# Nanobody Binders for a Tetratricopeptide Repeat Protein

The target is a tetratricopeptide repeat protein from Aphanizomenonaceae, possibly one domain of a longer chain.

Target sequence: QAIKLNPNYAQAYINRGDVYYNQHKWDLALADYTQAIKLNPNYAQAYINRGSVYYNQHKWDLALAHYTEAIKLNPNYADAYYGRGNVYYNQQKWDLALAHYTEAIKLNSNHANAYNNRGRIYSQLGDINKARENFQRAAQLFRIQGDTAAYQETIKLLNSL

Starting nanobody, numbered sequentially along the chain: QVQLQESGGGLVQAGGSLRLSCAASGTIPSDNSMGWYRQAPGKERELVAGISSGGDAGYADSVKGRFTISRDNAKNTVYLQMNSLKPEDTAVYYCAVRLLRRGYPFDGPYYWGQGTQVTVSS

Computed backbone of the complex, before any changes:
Amino acid sequence: QAIKLNPNYAQAYINRGDVYYNQHKWDLALADYTQAIKLNPNYAQAYINRGSVYYNQHKWDLALAHYTEAIKLNPNYADAYYGRGNVYYNQQKWDLALAHYTEAIKLNSNHANAYNNRGRIYSQLGDINKARENFQRAAQLFRIQGDTAAYQETIKLLNSL
Amino acid sequence: QVQLQESGGGLVQAGGSLRLSCAASGTIPSDNSMGWYRQAPGKERELVAGISSGGDAGYADSVKGRFTISRDNAKNTVYLQMNSLKPEDTAVYYCAVRLLRRGYPFDGPYYWGQGTQVTVSS
Repeated sequence: QAIKLNPNYAQAYINRGDVYYNQHKWDLALADYTQAIKLNPNYAQAYINRGSVYYNQHKWDLALAHYTEAIKLNPNYADAYYGRGNVYYNQQKWDLALAHYTEAIKLNSNHANAYNNRGRIYSQLGDINKARENFQRAAQLFRIQGDTAAYQETIKLLNSL
Repeated sequence: QVQLQESGGGLVQAGGSLRLSCAASGTIPSDNSMGWYRQAPGKERELVAGISSGGDAGYADSVKGRFTISRDNAKNTVYLQMNSLKPEDTAVYYCAVRLLRRGYPFDGPYYWGQGTQVTVSS
């Protein structure tokens, strides 16, 4: 394996880590993302990906630290703000989660998941009009993006308002 | 490593048609969607159409009724049939593959093609 001193090798570790992530093989995904960071410490995506493993393990402080590092490295990286929003959402810190989802949407107006989760917060807070608006936008985006499962789930959320 | 190769772009008069294709090579997890984005000079890249591995298609409002997306899973190839083209459709069109990850807290990585120019003259 020709892994050292080539930025393409860091990407190869990300790609393999993504496969392990999709299989829920967290330790293997962590190892690959860690190697990607070792090879390129400025690779913001690798911090988001490793942070997302920690997020799925409910290790909120580690996930938050990684998404924060990704933002430091690339302040326009919508997924990092979305990731921090998710941590705050799980902590029921609604104002912080809202602000971060809003920033993710500002940076990527096609960020269907950010709209969906912002809608969930508005629904939780009883703002039905804003919840509906956000779910409708998320559903439209999920449909265009070909994410049928997410589309169907969002429609269920819409119907439950 | 996923590689995407677009073809079918070119110059066409308003009202005309083009068919874009994009072949994906390499290992692609089965739970994915394929799609087309476009970027006009000085504008942000925008989502045009997407299609799931099961064939469920979605379209941006600006192209509904004029564009049709389809895919051939055996060839890992996605197509965009563009009819009734308008000068406003002039852009570089990019093929993309998106991994659909259940329980993932963000949209996940995109694999992008190099882009193919579509120019619609008035």

The structures and the outcomes here are all computed; no binding has been measured.

## CDR1 and CDR2 over the target's 143–148 stretch

Is S to P at position 33 likely to make the binder stickier toward the target? No, the prediction is a much less sticky binder. In the parent sequence, the CDR1 residue S33 uses its side chain to hydrogen-bond the backbone of target Q145, and it rests against target G146. With P33 the model no longer places the binder confidently. Proline's side chain has no polar group, so the loss of that hydrogen bond is a likely cause. The parent sequence stays as it is.

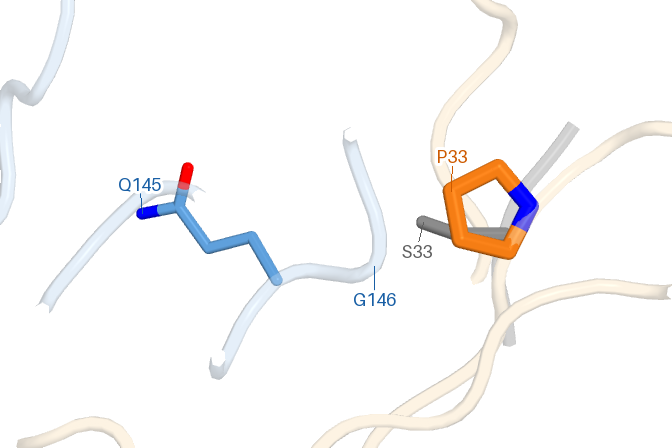
Close-up of S to P at position 33, with the old side chain in gray, the new one in orange and target residues Q145 and G146 in blue. Only one of the repeated predictions is pictured each time, with dashes for its possible hydrogen bonds; the text follows the consensus of the predictions, so the two can differ.

Does the G to R mutant at position 50 retain less affinity for the target than the parent sequence? Yes, it is predicted to retain far less. G50, in CDR2, pairs backbone to backbone with target I144 through hydrogen bonding. The mutant has no trustworthy pose, so any new contacts of R50 can't be read. Glycine has no side chain, and the likely problem is that a long one crowds this close pairing. The substitution is dropped.

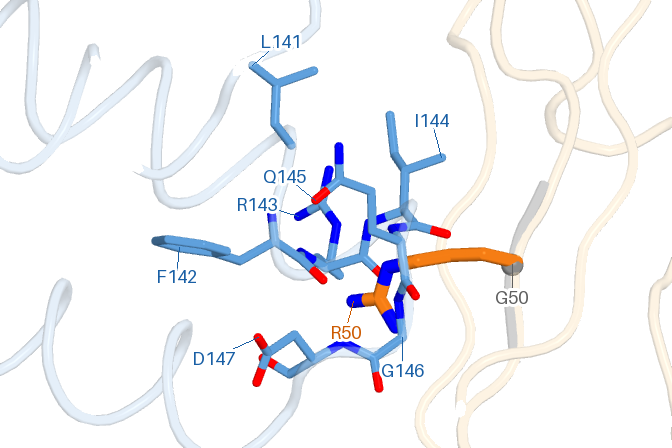
Close-up of G to R at position 50, the mutant laid onto the earlier design's pose, with target residues including R143, I144 and Q145.

Is the G to L mutant at position 50 a poorer binder of the target than the parent sequence? Yes, it is expected to be much poorer. The same backbone pairing with target I144 is at stake, and again the model settles on no reliable pose. Leucine carries no charge, so charge alone can't account for trouble at this position; added bulk remains the simpler inference. G50 stays.

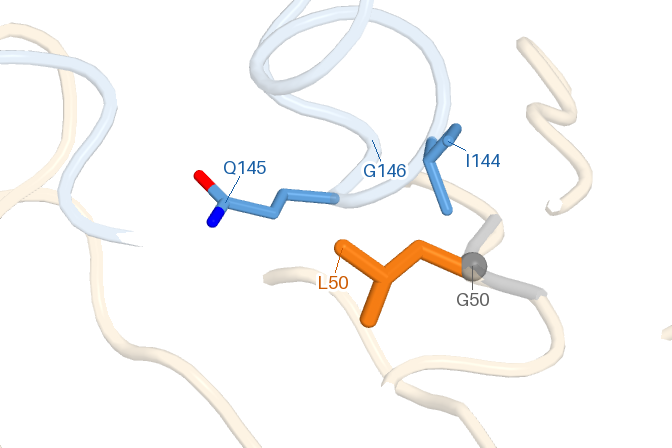
Close-up of G to L at position 50, the mutant laid onto the earlier design's pose, with target residues I144, Q145 and G146.

## The CDR1 edge and the CDR3 tip

How would P to Y at position 29 change the binder's engagement with the target? It is predicted to weaken engagement, though not as severely as the mutants above. P29 sits in CDR1 and only grazes target N22, so the parent sequence has little to lose here directly. The mutant's pose is uncertain, and the contacts don't explain the drop. One possibility is that the large aromatic ring fits poorly. P29 is kept.

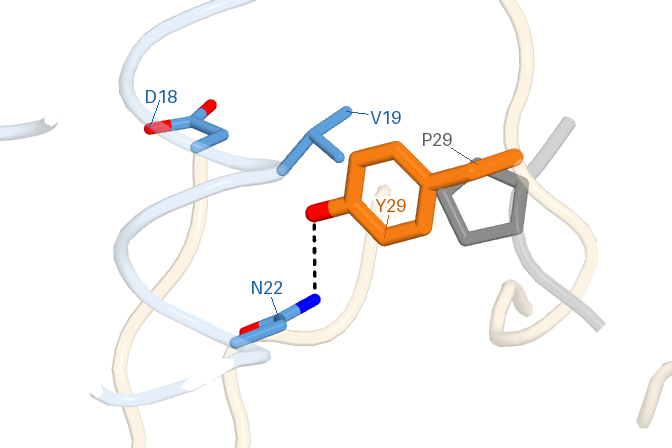
Close-up of P to Y at position 29, with target residues D18, V19 and N22.

Are P to F at position 29 and D to N at position 107, made together, likely to make the binder stickier toward the target? No, it is likely to be far less sticky. P29 again has only its light touch on target N22. D107, in CDR3, does more: it packs against target H111 and hydrogen-bonds target N113. No dependable pose emerges for the double mutant. Asparagine is close in size to aspartate but lacks its negative charge, which may matter beside H111. Still, the pair can't be separated, so neither substitution takes the blame alone. Both are set aside.

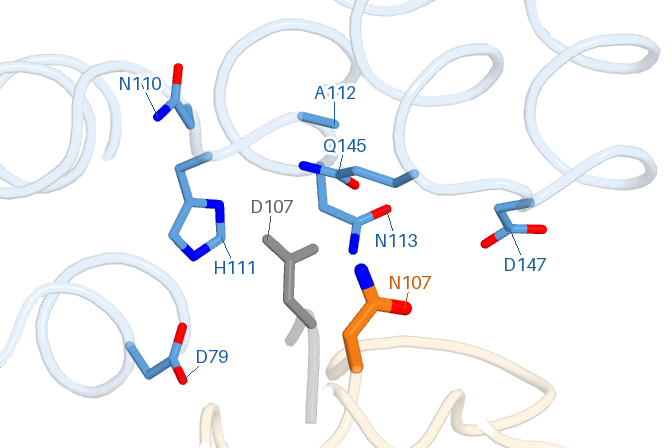
Close-up of D to N at position 107, with target residues including D79, H111, A112 and N113.

## The CDR3 loop

Does the G to Q mutant at position 103 retain less affinity for the target than the parent sequence? No, it is predicted to hold more. In the parent sequence, G103 lightly touches target Y21 and N56. In the mutant, the backbone of Q103 hydrogen-bonds target Y21, and a further hydrogen bond reaches target H24. Glutamine's polar side chain plausibly suits this polar patch, where glycine has nothing to offer. Q103 is carried forward, and the mutant becomes the new parent sequence.

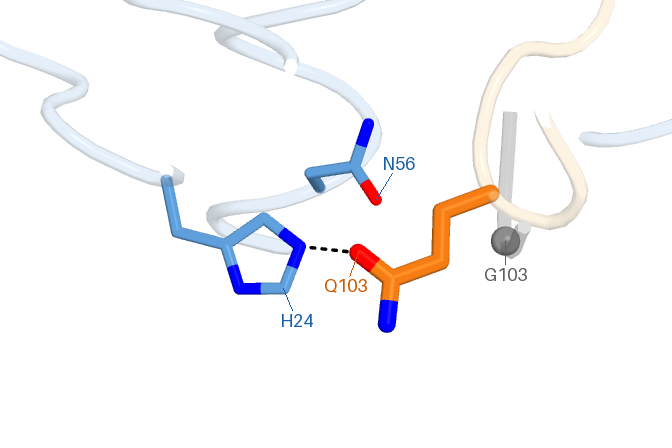
Close-up of G to Q at position 103, with target residues H24 and N56.

Is the L to I mutant at position 100 a poorer binder of the target than the parent sequence? Yes, it is modelled as a much poorer one. L100 lies in CDR3 and packs against target D147, in a loop. I100 leaves the model without a confident placement. The two side chains match in size and greasiness and differ only in branching, so shape may be what counts, but the contacts don't settle it. L100 stays.

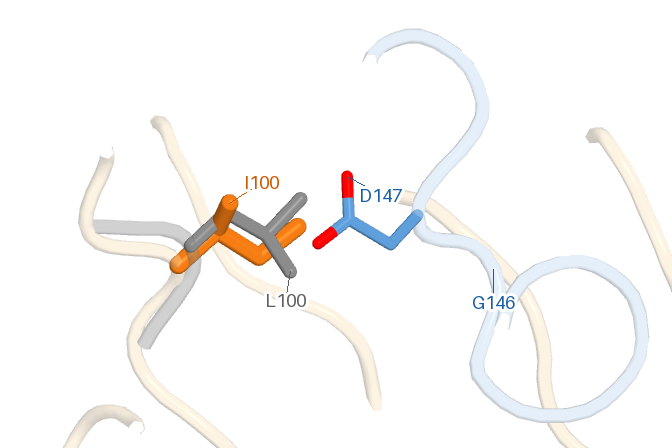
Close-up of L to I at position 100, with target residues G146 and D147.

## CDR2 and CDR3 side by side

How would G to Y at position 50 change the binder's engagement with the target? It is predicted to weaken engagement severely. The residue being replaced is the glycine whose backbone pairs with the backbone of target I144, and the pose becomes unreliable once more. An aromatic side chain fares no better here than a charged or a greasy one, which fits the idea that this spot has no room for bulk. G50 is retained.

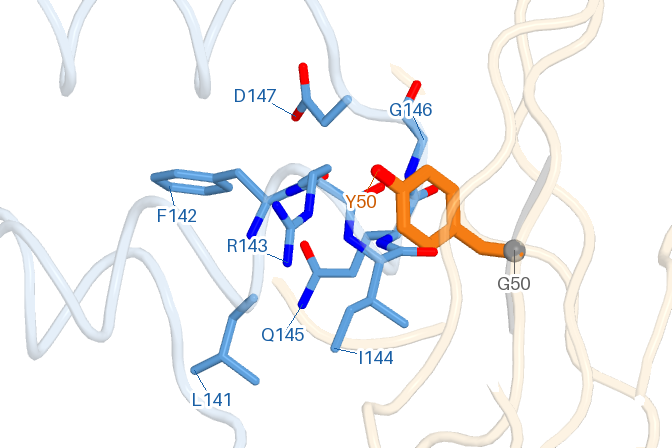
Close-up of G to Y at position 50, the mutant laid onto the earlier design's pose, with target residues including R143, I144 and Q145.

Are D to T at position 56 and Y to F at position 104, made together, likely to make the binder stickier toward the target? No, the double mutant is likely far less sticky. D56, in CDR2, hydrogen-bonds target T148, while T56 finds no lasting partner. Y104, in CDR3, packs on target Y21 and hydrogen-bonds target N49; F104 only brushes target Y21 and S52. Phenylalanine lacks tyrosine's hydroxyl, which fits the lost hydrogen bond. Both sites lose contacts, so the damage can't be divided between them. Neither substitution is kept.

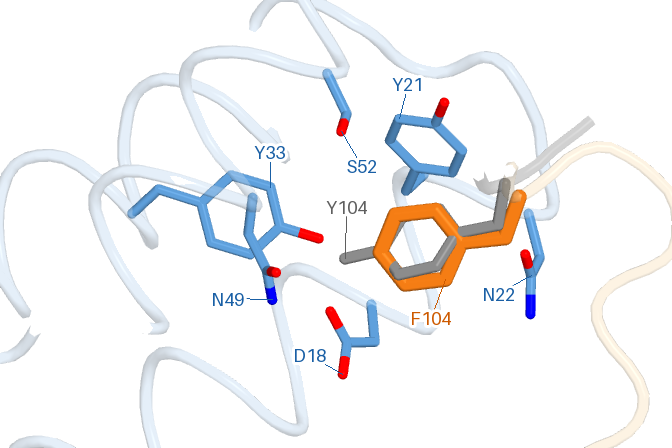
Close-up of Y to F at position 104, with target residues including Y21, N49 and S52.

Does the mutant with G to D at position 58 and Y to E at position 110 retain less affinity for the target than the parent sequence? Yes, it is expected to retain far less. G58, in CDR2, barely meets target R143 and I144. Y110, in CDR3, hydrogen-bonds target D18 and Q45 and packs on D18. The double mutant has no clear pose. Glutamate would bring a negative charge near the negative D18, a plausible source of repulsion, but the test doesn't isolate it from the change at position 58. The parent sequence is unchanged.

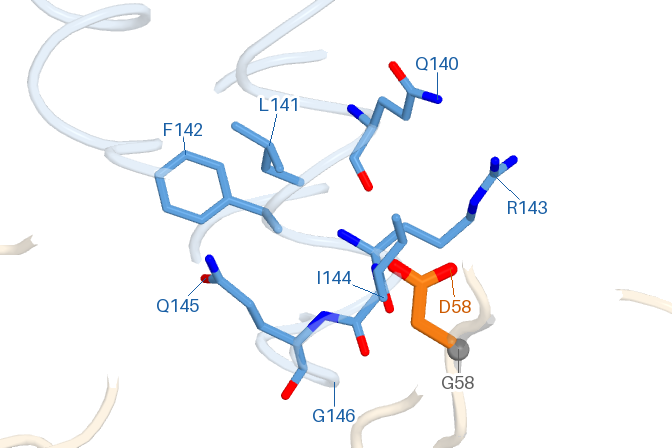
Close-up of G to D at position 58, the mutant laid onto the earlier design's pose, with target residues including R143, I144 and Q145.

## CDR3 against the helices, and the CDR2 edge

Is the Y to I mutant at position 110 a poorer binder of the target than the parent sequence? Yes, a much poorer one is predicted. Y110's hydrogen bonds to target D18 and Q45 disappear, and I110 finds no stable contact. The whole pose shifts: binder R98 leaves target Q145 and Y104 leaves target Y21, while Q103 moves onto target W26 and P105 onto target Y55. Isoleucine can't replace a polar hydroxyl, which probably contributes. Y110 remains for now.

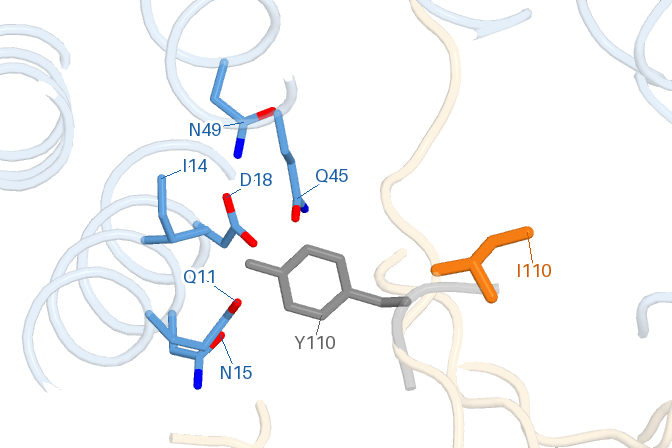
Close-up of Y to I at position 110, with target residues including N15, D18 and Q45.

How would S to A at position 52 and P to L at position 105, made together, change the binder's engagement with the target? They are predicted to weaken it. Binder S52, in CDR2, lightly touches target G146, and A52 does the same. P105, in CDR3, packs on target S52 and Y82; L105 keeps these and adds target Y55 and Y67. Binder R102 even gains a salt bridge with target E153. The contacts don't explain the decline, and the pair leaves its source open. Both substitutions are discarded.

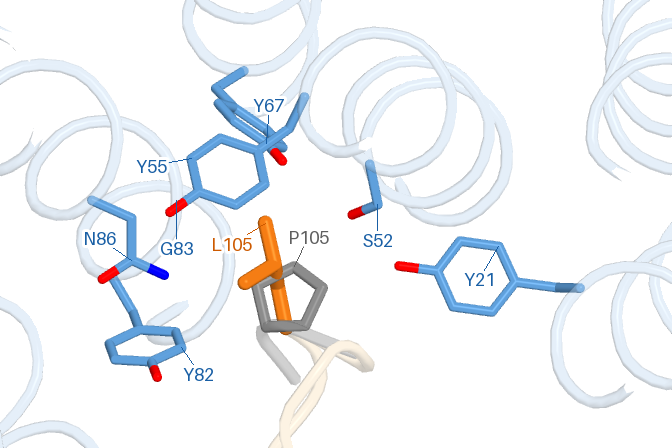
Close-up of P to L at position 105, with target residues including S52, Y55, Y67 and Y82.

Is Y to L at position 59 likely to make the binder stickier toward the target? Yes, likely stickier. Y59, at the edge of CDR2, hardly meets target I144, whereas the backbone of L59 hydrogen-bonds target R143. Elsewhere, Y104 leaves target Y21, packs on target Y82 and N86, and hydrogen-bonds N86. The benefit may come largely from this resettling, since leucine's own side chain shows no new contact. L59 joins Q103 in the new parent sequence.

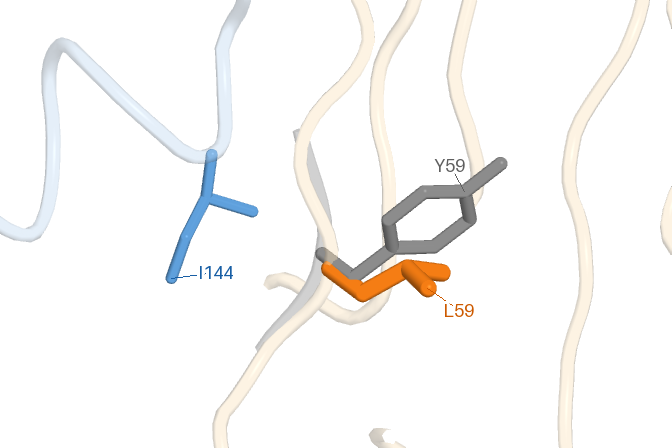
Close-up of Y to L at position 59, with target residue I144.

## The CDR3 core

Does the mutant with R to Y at position 101 and Y to F at position 104 retain less affinity for the target than the parent sequence? Yes, it is predicted to retain less. Y101 packs on target D18 and N22, where R101 only grazes N22. F104, however, gives up target Y55, Y82 and N86 for D18 and Y21. The pose shifts, and framework residues E44 and R45 lose their hydrogen bonds to target S109 and N110. Without a hydroxyl, F104 can't restore the side-chain hydrogen bond to N86, a likely part of the loss, though the paired change clouds the verdict. The parent sequence stands.

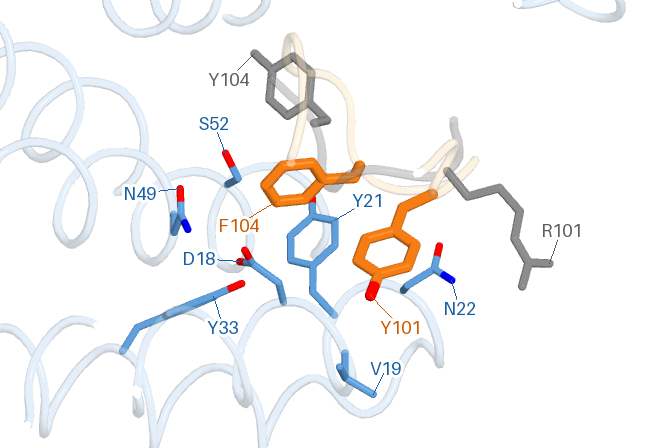
Close-up of R to Y at position 101 and Y to F at position 104, with target residues including D18, Y21 and N22.

Is the P to Y mutant at position 105 a poorer binder of the target than the parent sequence? Yes, a poorer binder is expected. P105 nestles against target I48, Y67, Y82 and G83, but Y105 merely skims target Y82 and N117. The pose moves, and neighboring Y104 loses its hold on target Y82 and N86. Tyrosine is probably too large for the space that compact proline fills. P105 is kept.

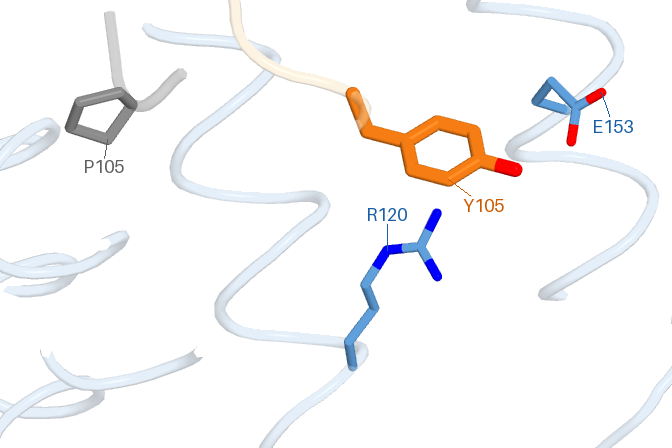
Close-up of P to Y at position 105, the old binder laid onto the new pose, with target residues R120 and E153.

How would R to W at position 98 and Y to M at position 110, made together, change the binder's engagement with the target? They are predicted to strengthen it. R98, in CDR3, hydrogen-bonds and packs on target Q145; W98 still packs there and hydrogen-bonds that residue's backbone. Y110 by now only lightly touches target Q11, N15 and D18, and M110 makes no steady contact, so little is given up. Tryptophan's broad aromatic surface may help, but the pair shares the credit. Both are carried forward into the new parent sequence.

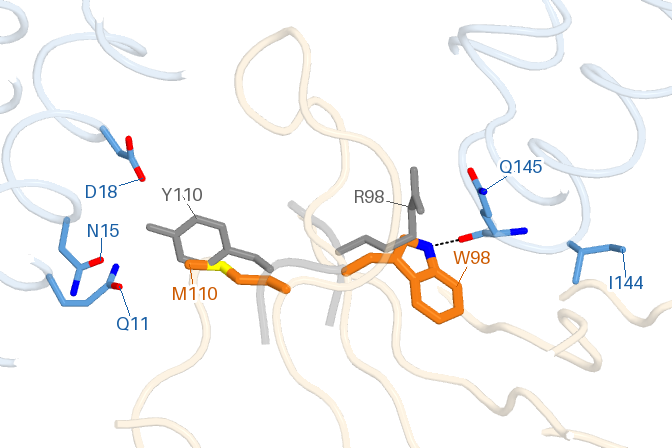
Close-up of R to W at position 98 and Y to M at position 110, with target residues including D18, I144 and Q145.

## CDR1 beside the new W98

Is S to N at position 33 likely to make the binder stickier toward the target? No, likely far less sticky. N33 keeps S33's hydrogen bond to the backbone of target Q145 and extends it to G146, yet W98 loses its own hydrogen bond to the Q145 backbone. The larger asparagine may crowd W98 out of their shared patch. S33 stays.

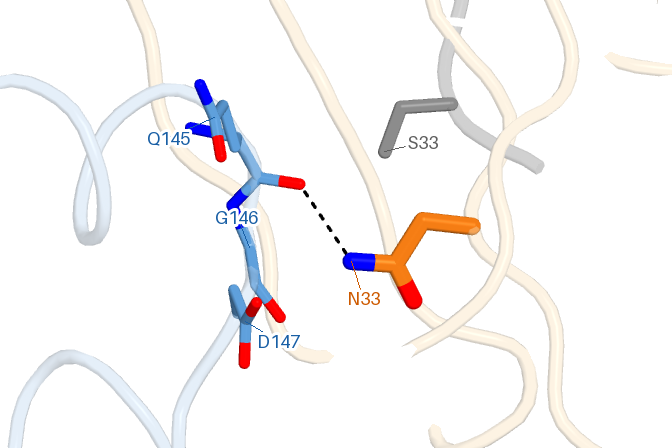
Close-up of S to N at position 33, with target residues Q145, G146 and D147.

## The best design and what the target wants

The overall best design is the parent sequence carrying Q103, L59, W98 and M110, and it is predicted to bind far better than the starting nanobody.

Best design: QVQLQESGGGLVQAGGSLRLSCAASGTIPSDNSMGWYRQAPGKERELVAGISSGGDAGLADSVKGRFTISRDNAKNTVYLQMNSLKPEDTAVYYCAVWLLRRQYPFDGPMYWGQGTQVTVSS

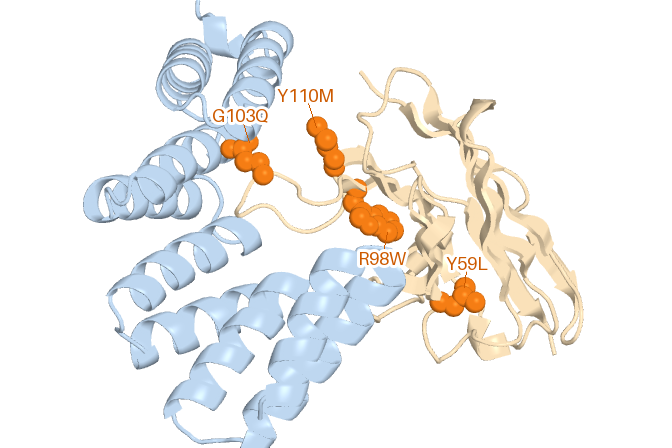
The whole final complex, with the target in pale blue, the binder in pale orange and the side chains that differ from the start as orange spheres.

Along the target's 143–148 stretch, the predictions favor small residues that sit close. Position 50 wants glycine: charged, greasy and aromatic replacements all fail there in the model. Position 33 favors serine, small and polar; proline and the larger asparagine both do badly. W98 looks good on target Q145, though it was tested only alongside M110. L100 is favored over isoleucine beside target D147, and D56 is worth keeping for its hydrogen bond to target T148, though its replacement was never tested alone.

Against the helices, the predictions favor a polar glutamine at 103, a tyrosine at 104 that can both pack and hydrogen-bond, and a compact proline at 105. The cases against F104 and L105 rest on paired changes, but Y105 falls short by itself. F106 packs among target I48, Y77 and D79, and D107 bonds with target H111 and N113; keeping both is prudent, although F106 is untested and D107 was changed only in a pair.

At the edges, leucine suits position 59, and proline is preferred to tyrosine at 29. Position 110 depends on context: isoleucine hurts while tyrosine is well bonded, yet methionine is tolerated once that grip has loosened and W98 arrives with it. The main things to avoid are bulk at 50 or 105, the loss of S33's hydrogen bond, and the assumption that more contacts mean a better predicted binder.